# A minibinder against a Sphingomonadaceae DUF4258 protein

## The covered surface

The binder covers a mostly helical surface of a DUF4258 domain-containing protein from Sphingomonadaceae. A nonpolar patch of aromatic and small aliphatic side chains lies beside a helix bearing exposed aspartates, with a strand and a loop at the margin.

Target sequence: MIGTHYAVNAPMTNHALCRQQQRSIPQAVIDALLDFGERRPAGDGAESVYFTKRTWRRFASYVGVAVKGFERYRSCYVIEARDGTIVTAAFRH

Starting minibinder, 67 residues: SEELRRFIEEQLREFRREVEEARRELEAAGGDDREAIQRFAGFVALHAASFARRVRVATARDRAARQ

The predicted pose of the binder on its target:
Amino acid sequence: MIGTHYAVNAPMTNHALCRQQQRSIPQAVIDALLDFGERRPAGDGAESVYFTKRTWRRFASYVGVAVKGFERYRSCYVIEARDGTIVTAAFRH
Amino acid sequence: SEELRRFIEEQLREFRREVEEARRELEAAGGDDREAIQRFAGFVALHAASFARRVRVATARDRAARQ
Repeated sequence: MIGTHYAVNAPMTNHALCRQQQRSIPQAVIDALLDFGERRPAGDGAESVYFTKRTWRRFASYVGVAVKGFERYRSCYVIEARDGTIVTAAFRH
Repeated sequence: SEELRRFIEEQLREFRREVEEARRELEAAGGDDREAIQRFAGFVALHAASFARRVRVATARDRAARQ
């Protein structure tokens, strides 16, 4: 049964749901990563989604001057599972 | 379906809340500041794209589940 089909921004895993820093990453940033970000395999069908210099530039062009309020999220990444579940949303070093 | 409709309504409420907050920030800045207006517009565009993405994906998944 494909019982998770209405979880578009699928429920985060228990690990992701317990993180206080998840509240510091806006959903709009997560969605921007999913739309603009570079993707790399992360095992078991999951993908790591992150900004490169090029993809960040495309995002910045889209939002214009508003990007000044989002620059700290340049280092954000998401791990998206095969079924679309967001396993992780965090800052990378 | 009813679950899809409810999900979309929740996403719309969240979008409205973000826009309302941004509108208050623009008003607090005086409403005439060109940079503040452009920042408001970019913020709204970002959240509109986020909403549109969530609706698009939910609709596609609902369609696939019915097939």

The binder meets this surface with its second helix, which holds every position changed below. All structures and effects on binding come from computer modelling of the interface, with no experimental measurement. Each variant carries one swap and is compared with the parent sequence, meaning the best design up to that point.

## The nonpolar patch and its borders

Methionine in place of binder Leu46 ranks far worse. The leucine nestles among target Ala28, Phe59, Val63 and Phe70, whereas the methionine variant cannot be placed reliably on the target. Both side chains are hydrophobic, so the patch probably favors leucine's compact, branched shape. Leu46 stays.

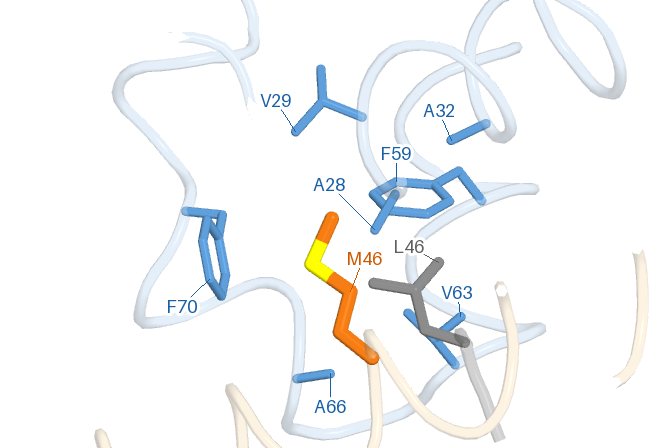
Methionine (orange) in place of binder Leu46 (gray), with target residues in blue, including Ala28, Phe59, Val63 and Phe70. Throughout, dashed lines are the polar contacts of just the one model drawn; the text goes by what most predictions agree on, which may be fewer bonds.

With glutamate in place of binder Gln38, the modelled interface is essentially unchanged. Either side chain only grazes target Val65, so the added negative charge seems to have little to act on. The parent sequence keeps glutamine.

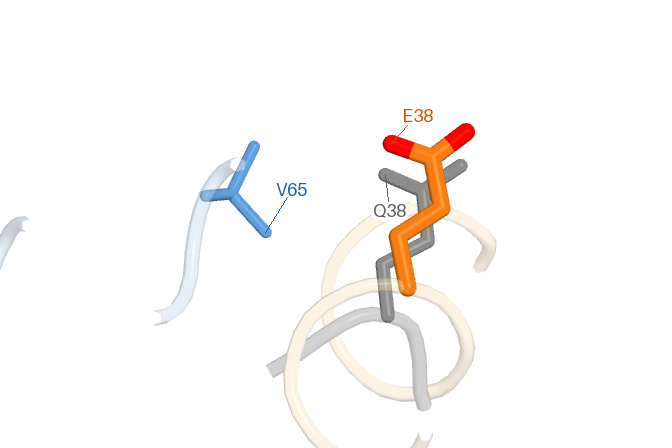
Glutamate in place of binder Gln38, beside target Val65.

Proline in place of binder Leu46 is predicted to destabilize the complex severely. No dependable bound arrangement emerges once leucine leaves the nonpolar patch. Proline cannot reach as far, and its ring removes a backbone hydrogen-bond donor, which may also distort the helix. The swap is dropped.

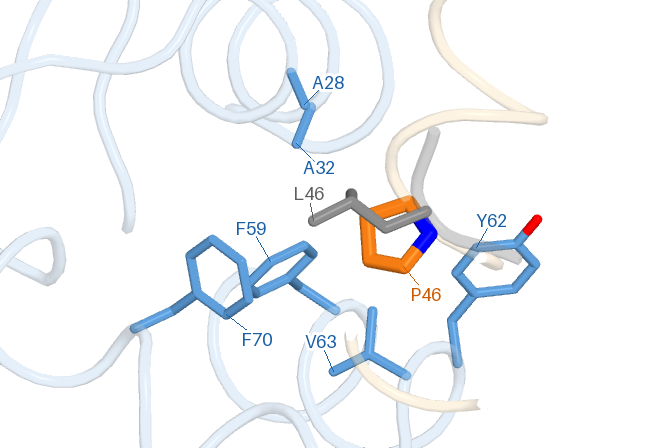
Proline in place of binder Leu46, overlaid on the parent's pose near target Ala28, Phe59, Val63 and Phe70.

Leucine in place of binder Ala49 is predicted to improve binding. Alanine rests against target Tyr62 alone, while leucine keeps that contact and extends to target Phe36. The larger side chain plausibly buries aromatic surface that a methyl group leaves open. This variant becomes the parent sequence.

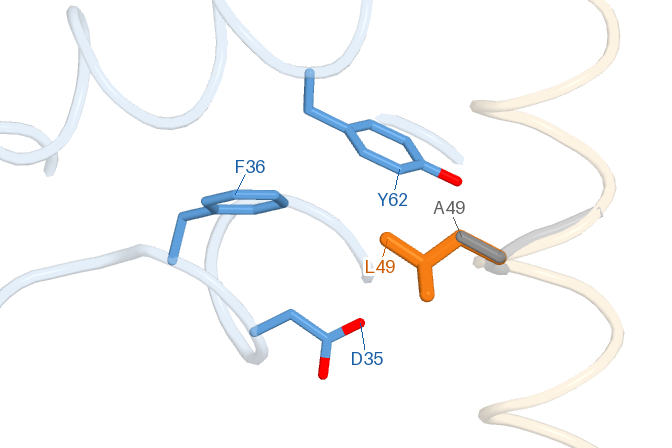
Leucine in place of binder Ala49, with target Asp35, Phe36 and Tyr62.

Serine in place of binder Gly42 is expected to hurt greatly. Glycine makes only glancing contact with target Val63 and Ala66, and with serine the binder's placement becomes uncertain. The helices may pass too closely here to admit a side chain, so light contact need not mean spare room. Gly42 is retained.

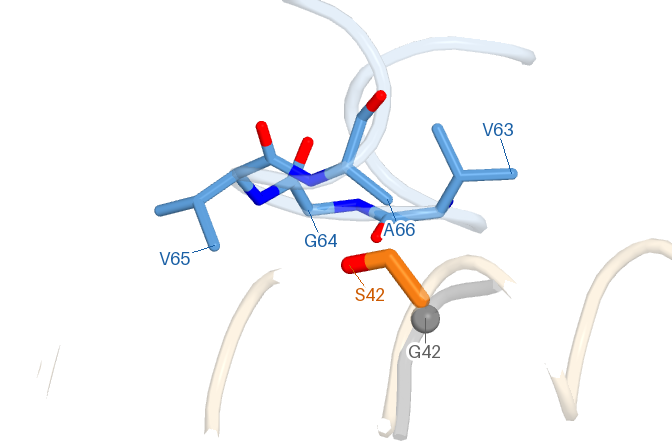
Serine in place of binder Gly42, overlaid on the parent's pose beside target Val63 and Ala66.

Asparagine in place of binder Arg39 ranks about the same. Both residues lie against target Ala66, a contact that apparently needs neither arginine's length nor its charge. The swap is not carried forward.

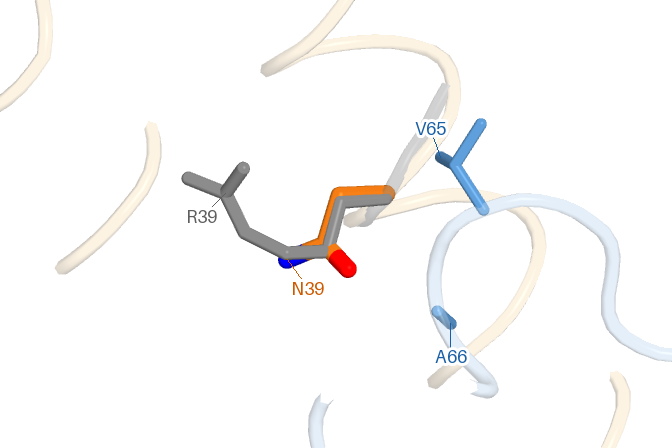
Asparagine in place of binder Arg39, with target Val65 and Ala66.

## Around target Asp31 and Asp35

With methionine in place of binder Leu49, the modelled interface improves. Contact with target Tyr62 persists, but the side chain trades target Phe36 for Asp31, Ala32 and Asp35. Methionine's flexible, unbranched chain probably settles along this target helix more easily than leucine's fork, and even aspartates offer carbon atoms to lean on. Met49 enters the parent sequence.

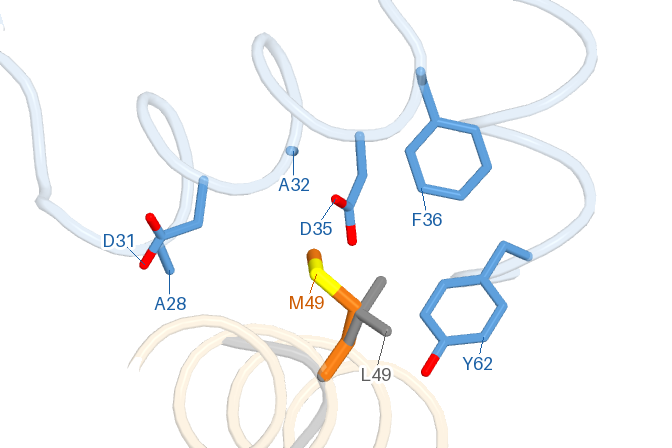
Methionine in place of binder Leu49, among target Asp31, Ala32, Asp35, Phe36 and Tyr62.

Glutamate in place of binder Arg56 is predicted to impair binding sharply. Arginine forms a salt bridge with target Asp35, whereas glutamate finds no lasting partner. The likely cost is the lost ion pair, perhaps compounded by bringing negative charge toward an acidic surface. Arg56 stays.

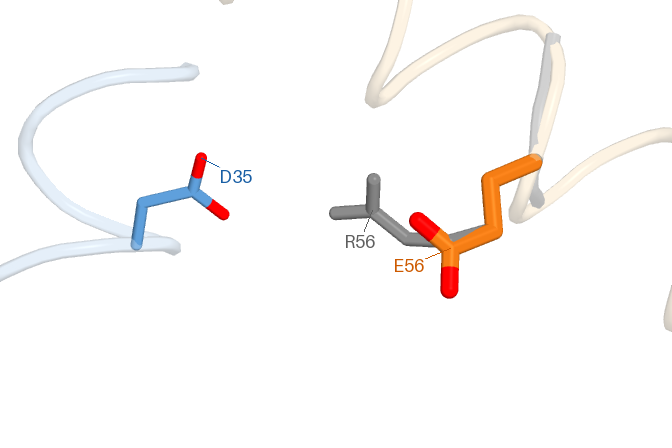
Glutamate in place of binder Arg56, near target Asp35.

Asparagine in place of binder Arg39, now alongside Met49, leaves predicted binding about level. In this parent the arginine touches target Val65 and Ala66, and asparagine keeps only Ala66. Elsewhere, binder Arg61 gains a hydrogen bond to the backbone of target Gly84. These differences may be minor or may cancel, and the parent sequence stands.

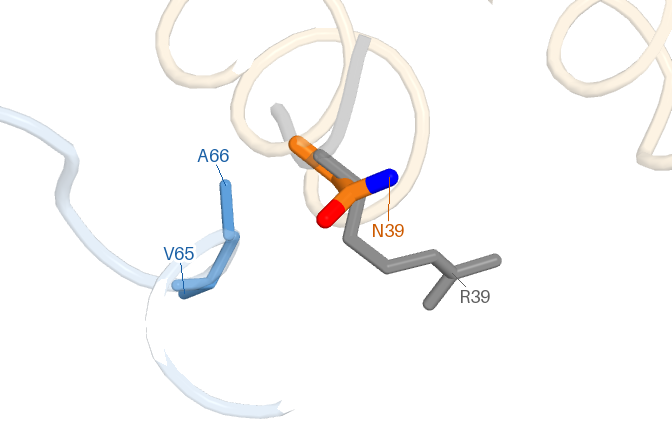
Asparagine in place of binder Arg39, next to target Val65 and Ala66.

Glutamine in place of binder Arg53 ranks far worse. The arginine lies across target Asp31 and Leu34 and forms a salt bridge with target Asp35, although it also comes near the positive charge of the target's own Arg39. The glutamine variant has no well-defined binding position and is set aside. Arginine's favorable contacts appear to outweigh any local repulsion.

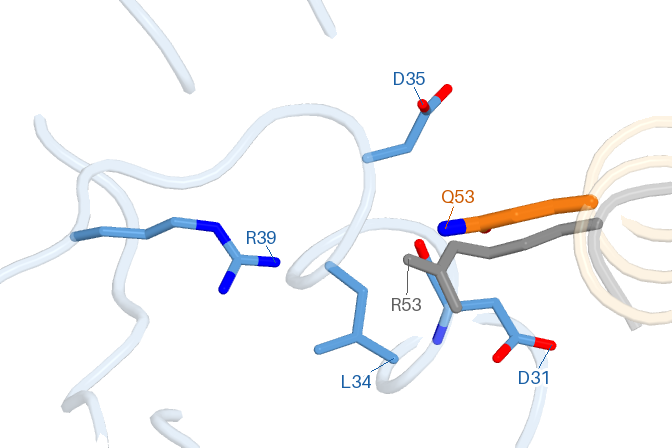
Glutamine in place of binder Arg53, with target Asp31, Leu34, Asp35 and Arg39.

Asparagine in place of binder Met49 is expected to hurt. It still meets target Tyr62 and forms a hydrogen bond to target Asp35, but gives up methionine's close fit along Asp31, Ala32 and Asp35. The new bond probably does not repay the lost packing and the cost of drawing an amide out of water. Met49 is kept.

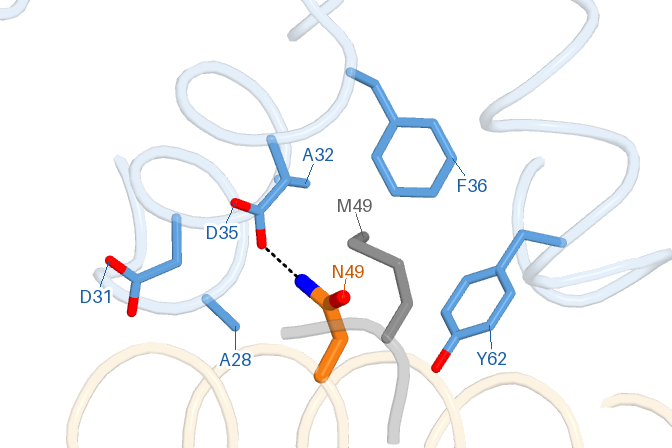
Asparagine in place of binder Met49, among target Asp31, Ala32, Asp35 and Tyr62.

With tyrosine in place of binder Arg53, the modelled interface deteriorates badly. The ring covers target Asp31, Leu34 and Asp35 but cannot form the salt bridge, and the binder moves on the surface. Binder Met49 picks up target Phe36, while binder Arg39, Phe43 and Ala45 lose their packing against target Val65, Phe70 and Tyr62, respectively. A single swap can thus disturb contacts several helical turns away. The parent sequence is unchanged.

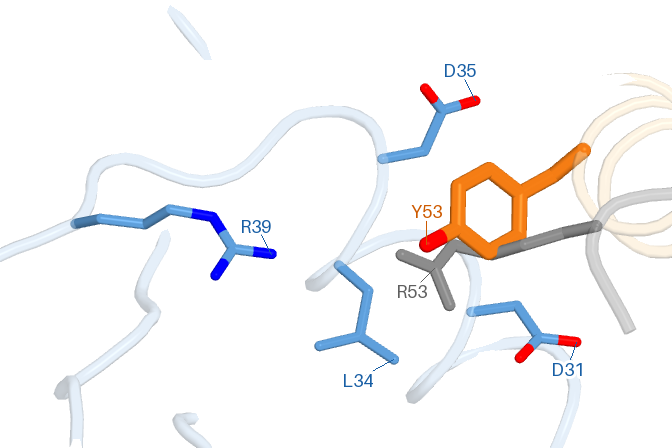
Tyrosine in place of binder Arg53, with target Asp31, Leu34, Asp35 and Arg39.

Lysine in place of binder Arg53 is predicted to destabilize the complex greatly. Although the positive charge is preserved, no convincing bound structure results. Engaging target Asp35 while resting on Asp31 and Leu34 may take arginine's longer reach and its flat guanidinium group, which donates hydrogen bonds in several directions. Lysine is not adopted.

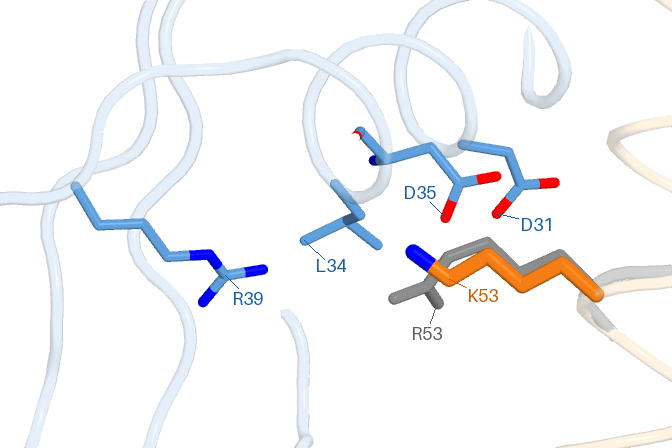
Lysine in place of binder Arg53, overlaid on the parent's pose near target Asp31, Leu34, Asp35 and Arg39.

## The Ala66 side and the acidic side of the target

Alanine in place of binder Gly42 ranks far worse. Where glycine skims target Val63 and Ala66, an added methyl group leaves the complex without a reliable arrangement. Alanine normally favors a helix, so this result, together with serine's, suggests crowding against the target. Glycine remains.

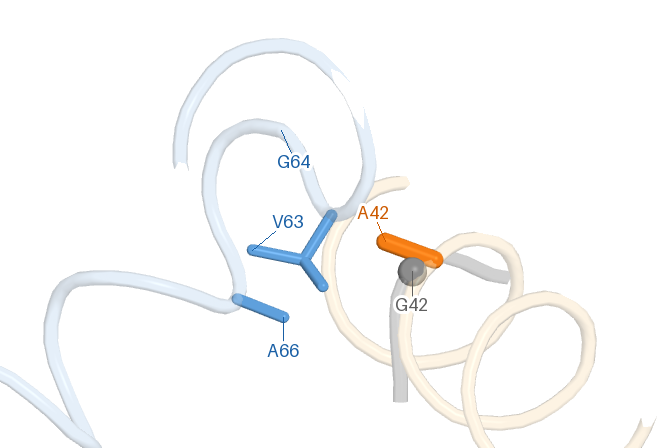
Alanine in place of binder Gly42, overlaid on the parent's pose beside target Val63, Gly64 and Ala66.

Alanine in place of binder Arg53 is expected to hurt severely. Shortening the side chain removes the atoms that meet target Asp31, Leu34 and Asp35, and the binder's position is left in doubt. Any relief from repulsion by target Arg39 seems too small to compensate, and Arg53 stays.

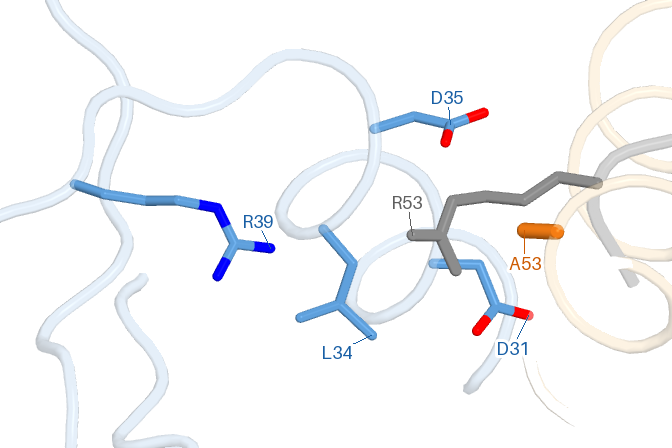
Alanine in place of binder Arg53, with target Asp31, Leu34, Asp35 and Arg39.

Valine in place of binder Phe43 is predicted to stabilize the complex. Phenylalanine sits against target Phe70, whereas valine merely brushes target Ala66, and binder Arg39 also loses contact with target Val65. The contacts do not explain the gain, though a smaller side chain might let the helix seat more comfortably. Val43 joins Met49 in the parent sequence.

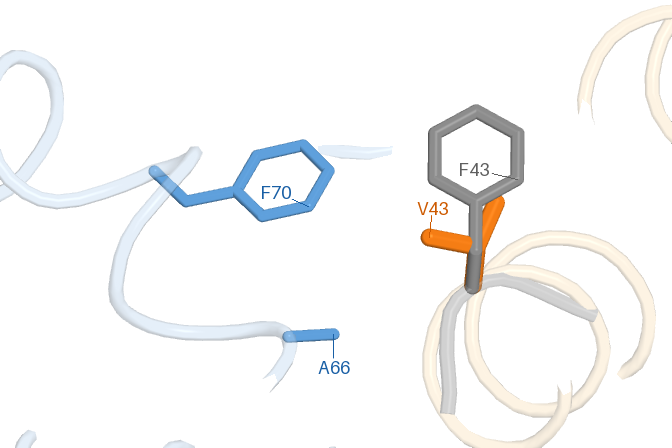
Valine in place of binder Phe43, with target Ala66 and Phe70.

Tyrosine in place of binder Arg53, this time with Val43 present, is predicted to impair binding heavily. The ring again lies over target Asp31, Leu34 and Asp35 without the salt bridge. The packing losses seen earlier along the helix are not repeated, which points to the missing arginine interaction as the likelier cause. The swap is discarded.

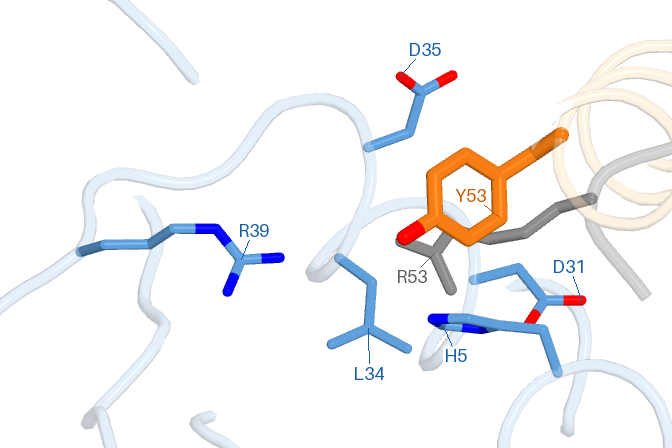
Tyrosine in place of binder Arg53, with target His5, Asp31, Leu34, Asp35 and Arg39.

## The edges of the site

Histidine in place of binder Arg61 makes no appreciable difference to the ranking. Arginine's hydrogen bond to the backbone of target Asp83 gives way to a faint contact with target Val8, and the binder changes position. The bond to this loop therefore looks dispensable, though the parent sequence keeps arginine.

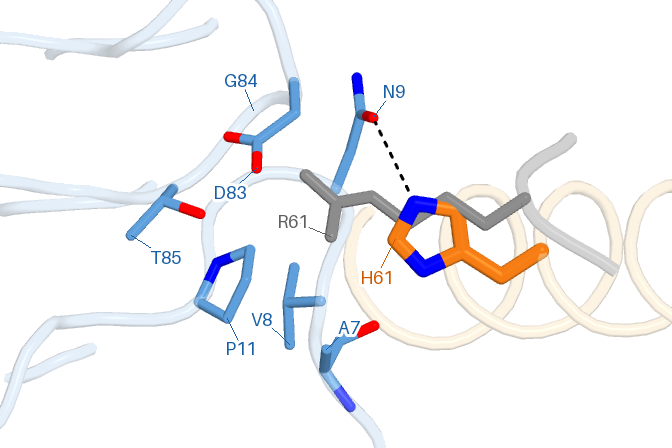
Histidine in place of binder Arg61, near target Val8, Asp83, Gly84 and Thr85.

With glycine in place of binder Val43, the modelled interface deteriorates steeply. Both residues make only marginal contact with target Ala66, so the contacts offer no explanation. Glycine directly after Gly42 may make the binder's helix too flexible, or may remove support within the binder's own fold. Val43 is retained.

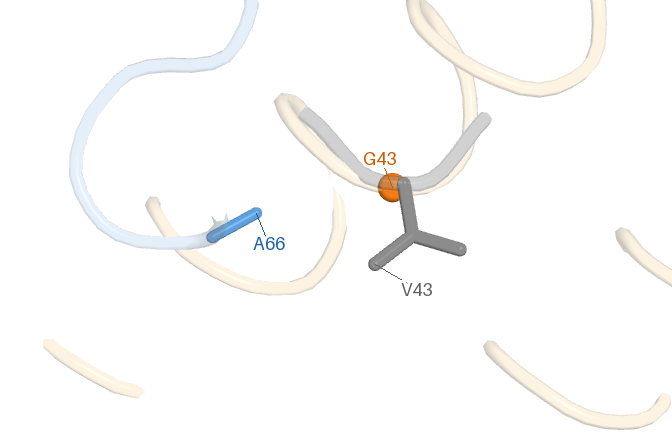
Glycine in place of binder Val43, beside target Ala66.

## The interface as a whole

The best design overall has methionine in place of Ala49 and valine in place of Phe43. It ranks far better than the starting binder, and its interface is predicted with confidence.

Final sequence: SEELRRFIEEQLREFRREVEEARRELEAAGGDDREAIQRFAGVVALHAMSFARRVRVATARDRAARQ

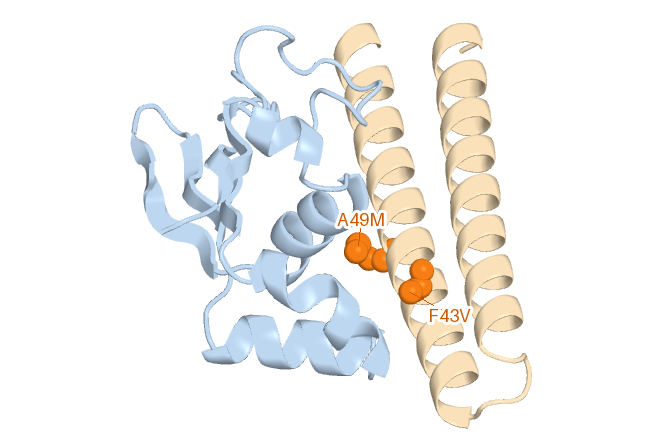
The final complex, with the target in pale blue, the binder in pale orange, and binder Val43 and Met49 as orange spheres.

The predictions favor a helix that fits the target's nonpolar patch closely and presents arginines to its acidic side. At binder position 46 they favor leucine, which in the final complex meets target Ala28, Phe59 and Phe70. At position 49 they prefer a long, flexible, nonpolar side chain, with methionine spanning from target Tyr62 to Asp31, Ala32 and Asp35. Glycine suits position 42, apparently by allowing a close approach, and valine is the best of the residues tried at 43.

On the acidic side, the predictions favor arginine at both binder positions 53 and 56, paired with target Asp35. Binder Ala45 and Ser50 supply hydrogen bonds to target Tyr62 and Asp31, respectively, the former through its backbone, and binder Arg54 rests on target Gln27, but no swap tests their importance. Binder positions 38, 39 and 61 tolerate the replacements tried without gaining from them.

For predicted binding, the binder changes to avoid are even a small side chain at 42, glycine at 43, methionine or proline at 46, a short polar residue such as asparagine at 49, a charge reversal at 56, and replacement of Arg53, even by lysine.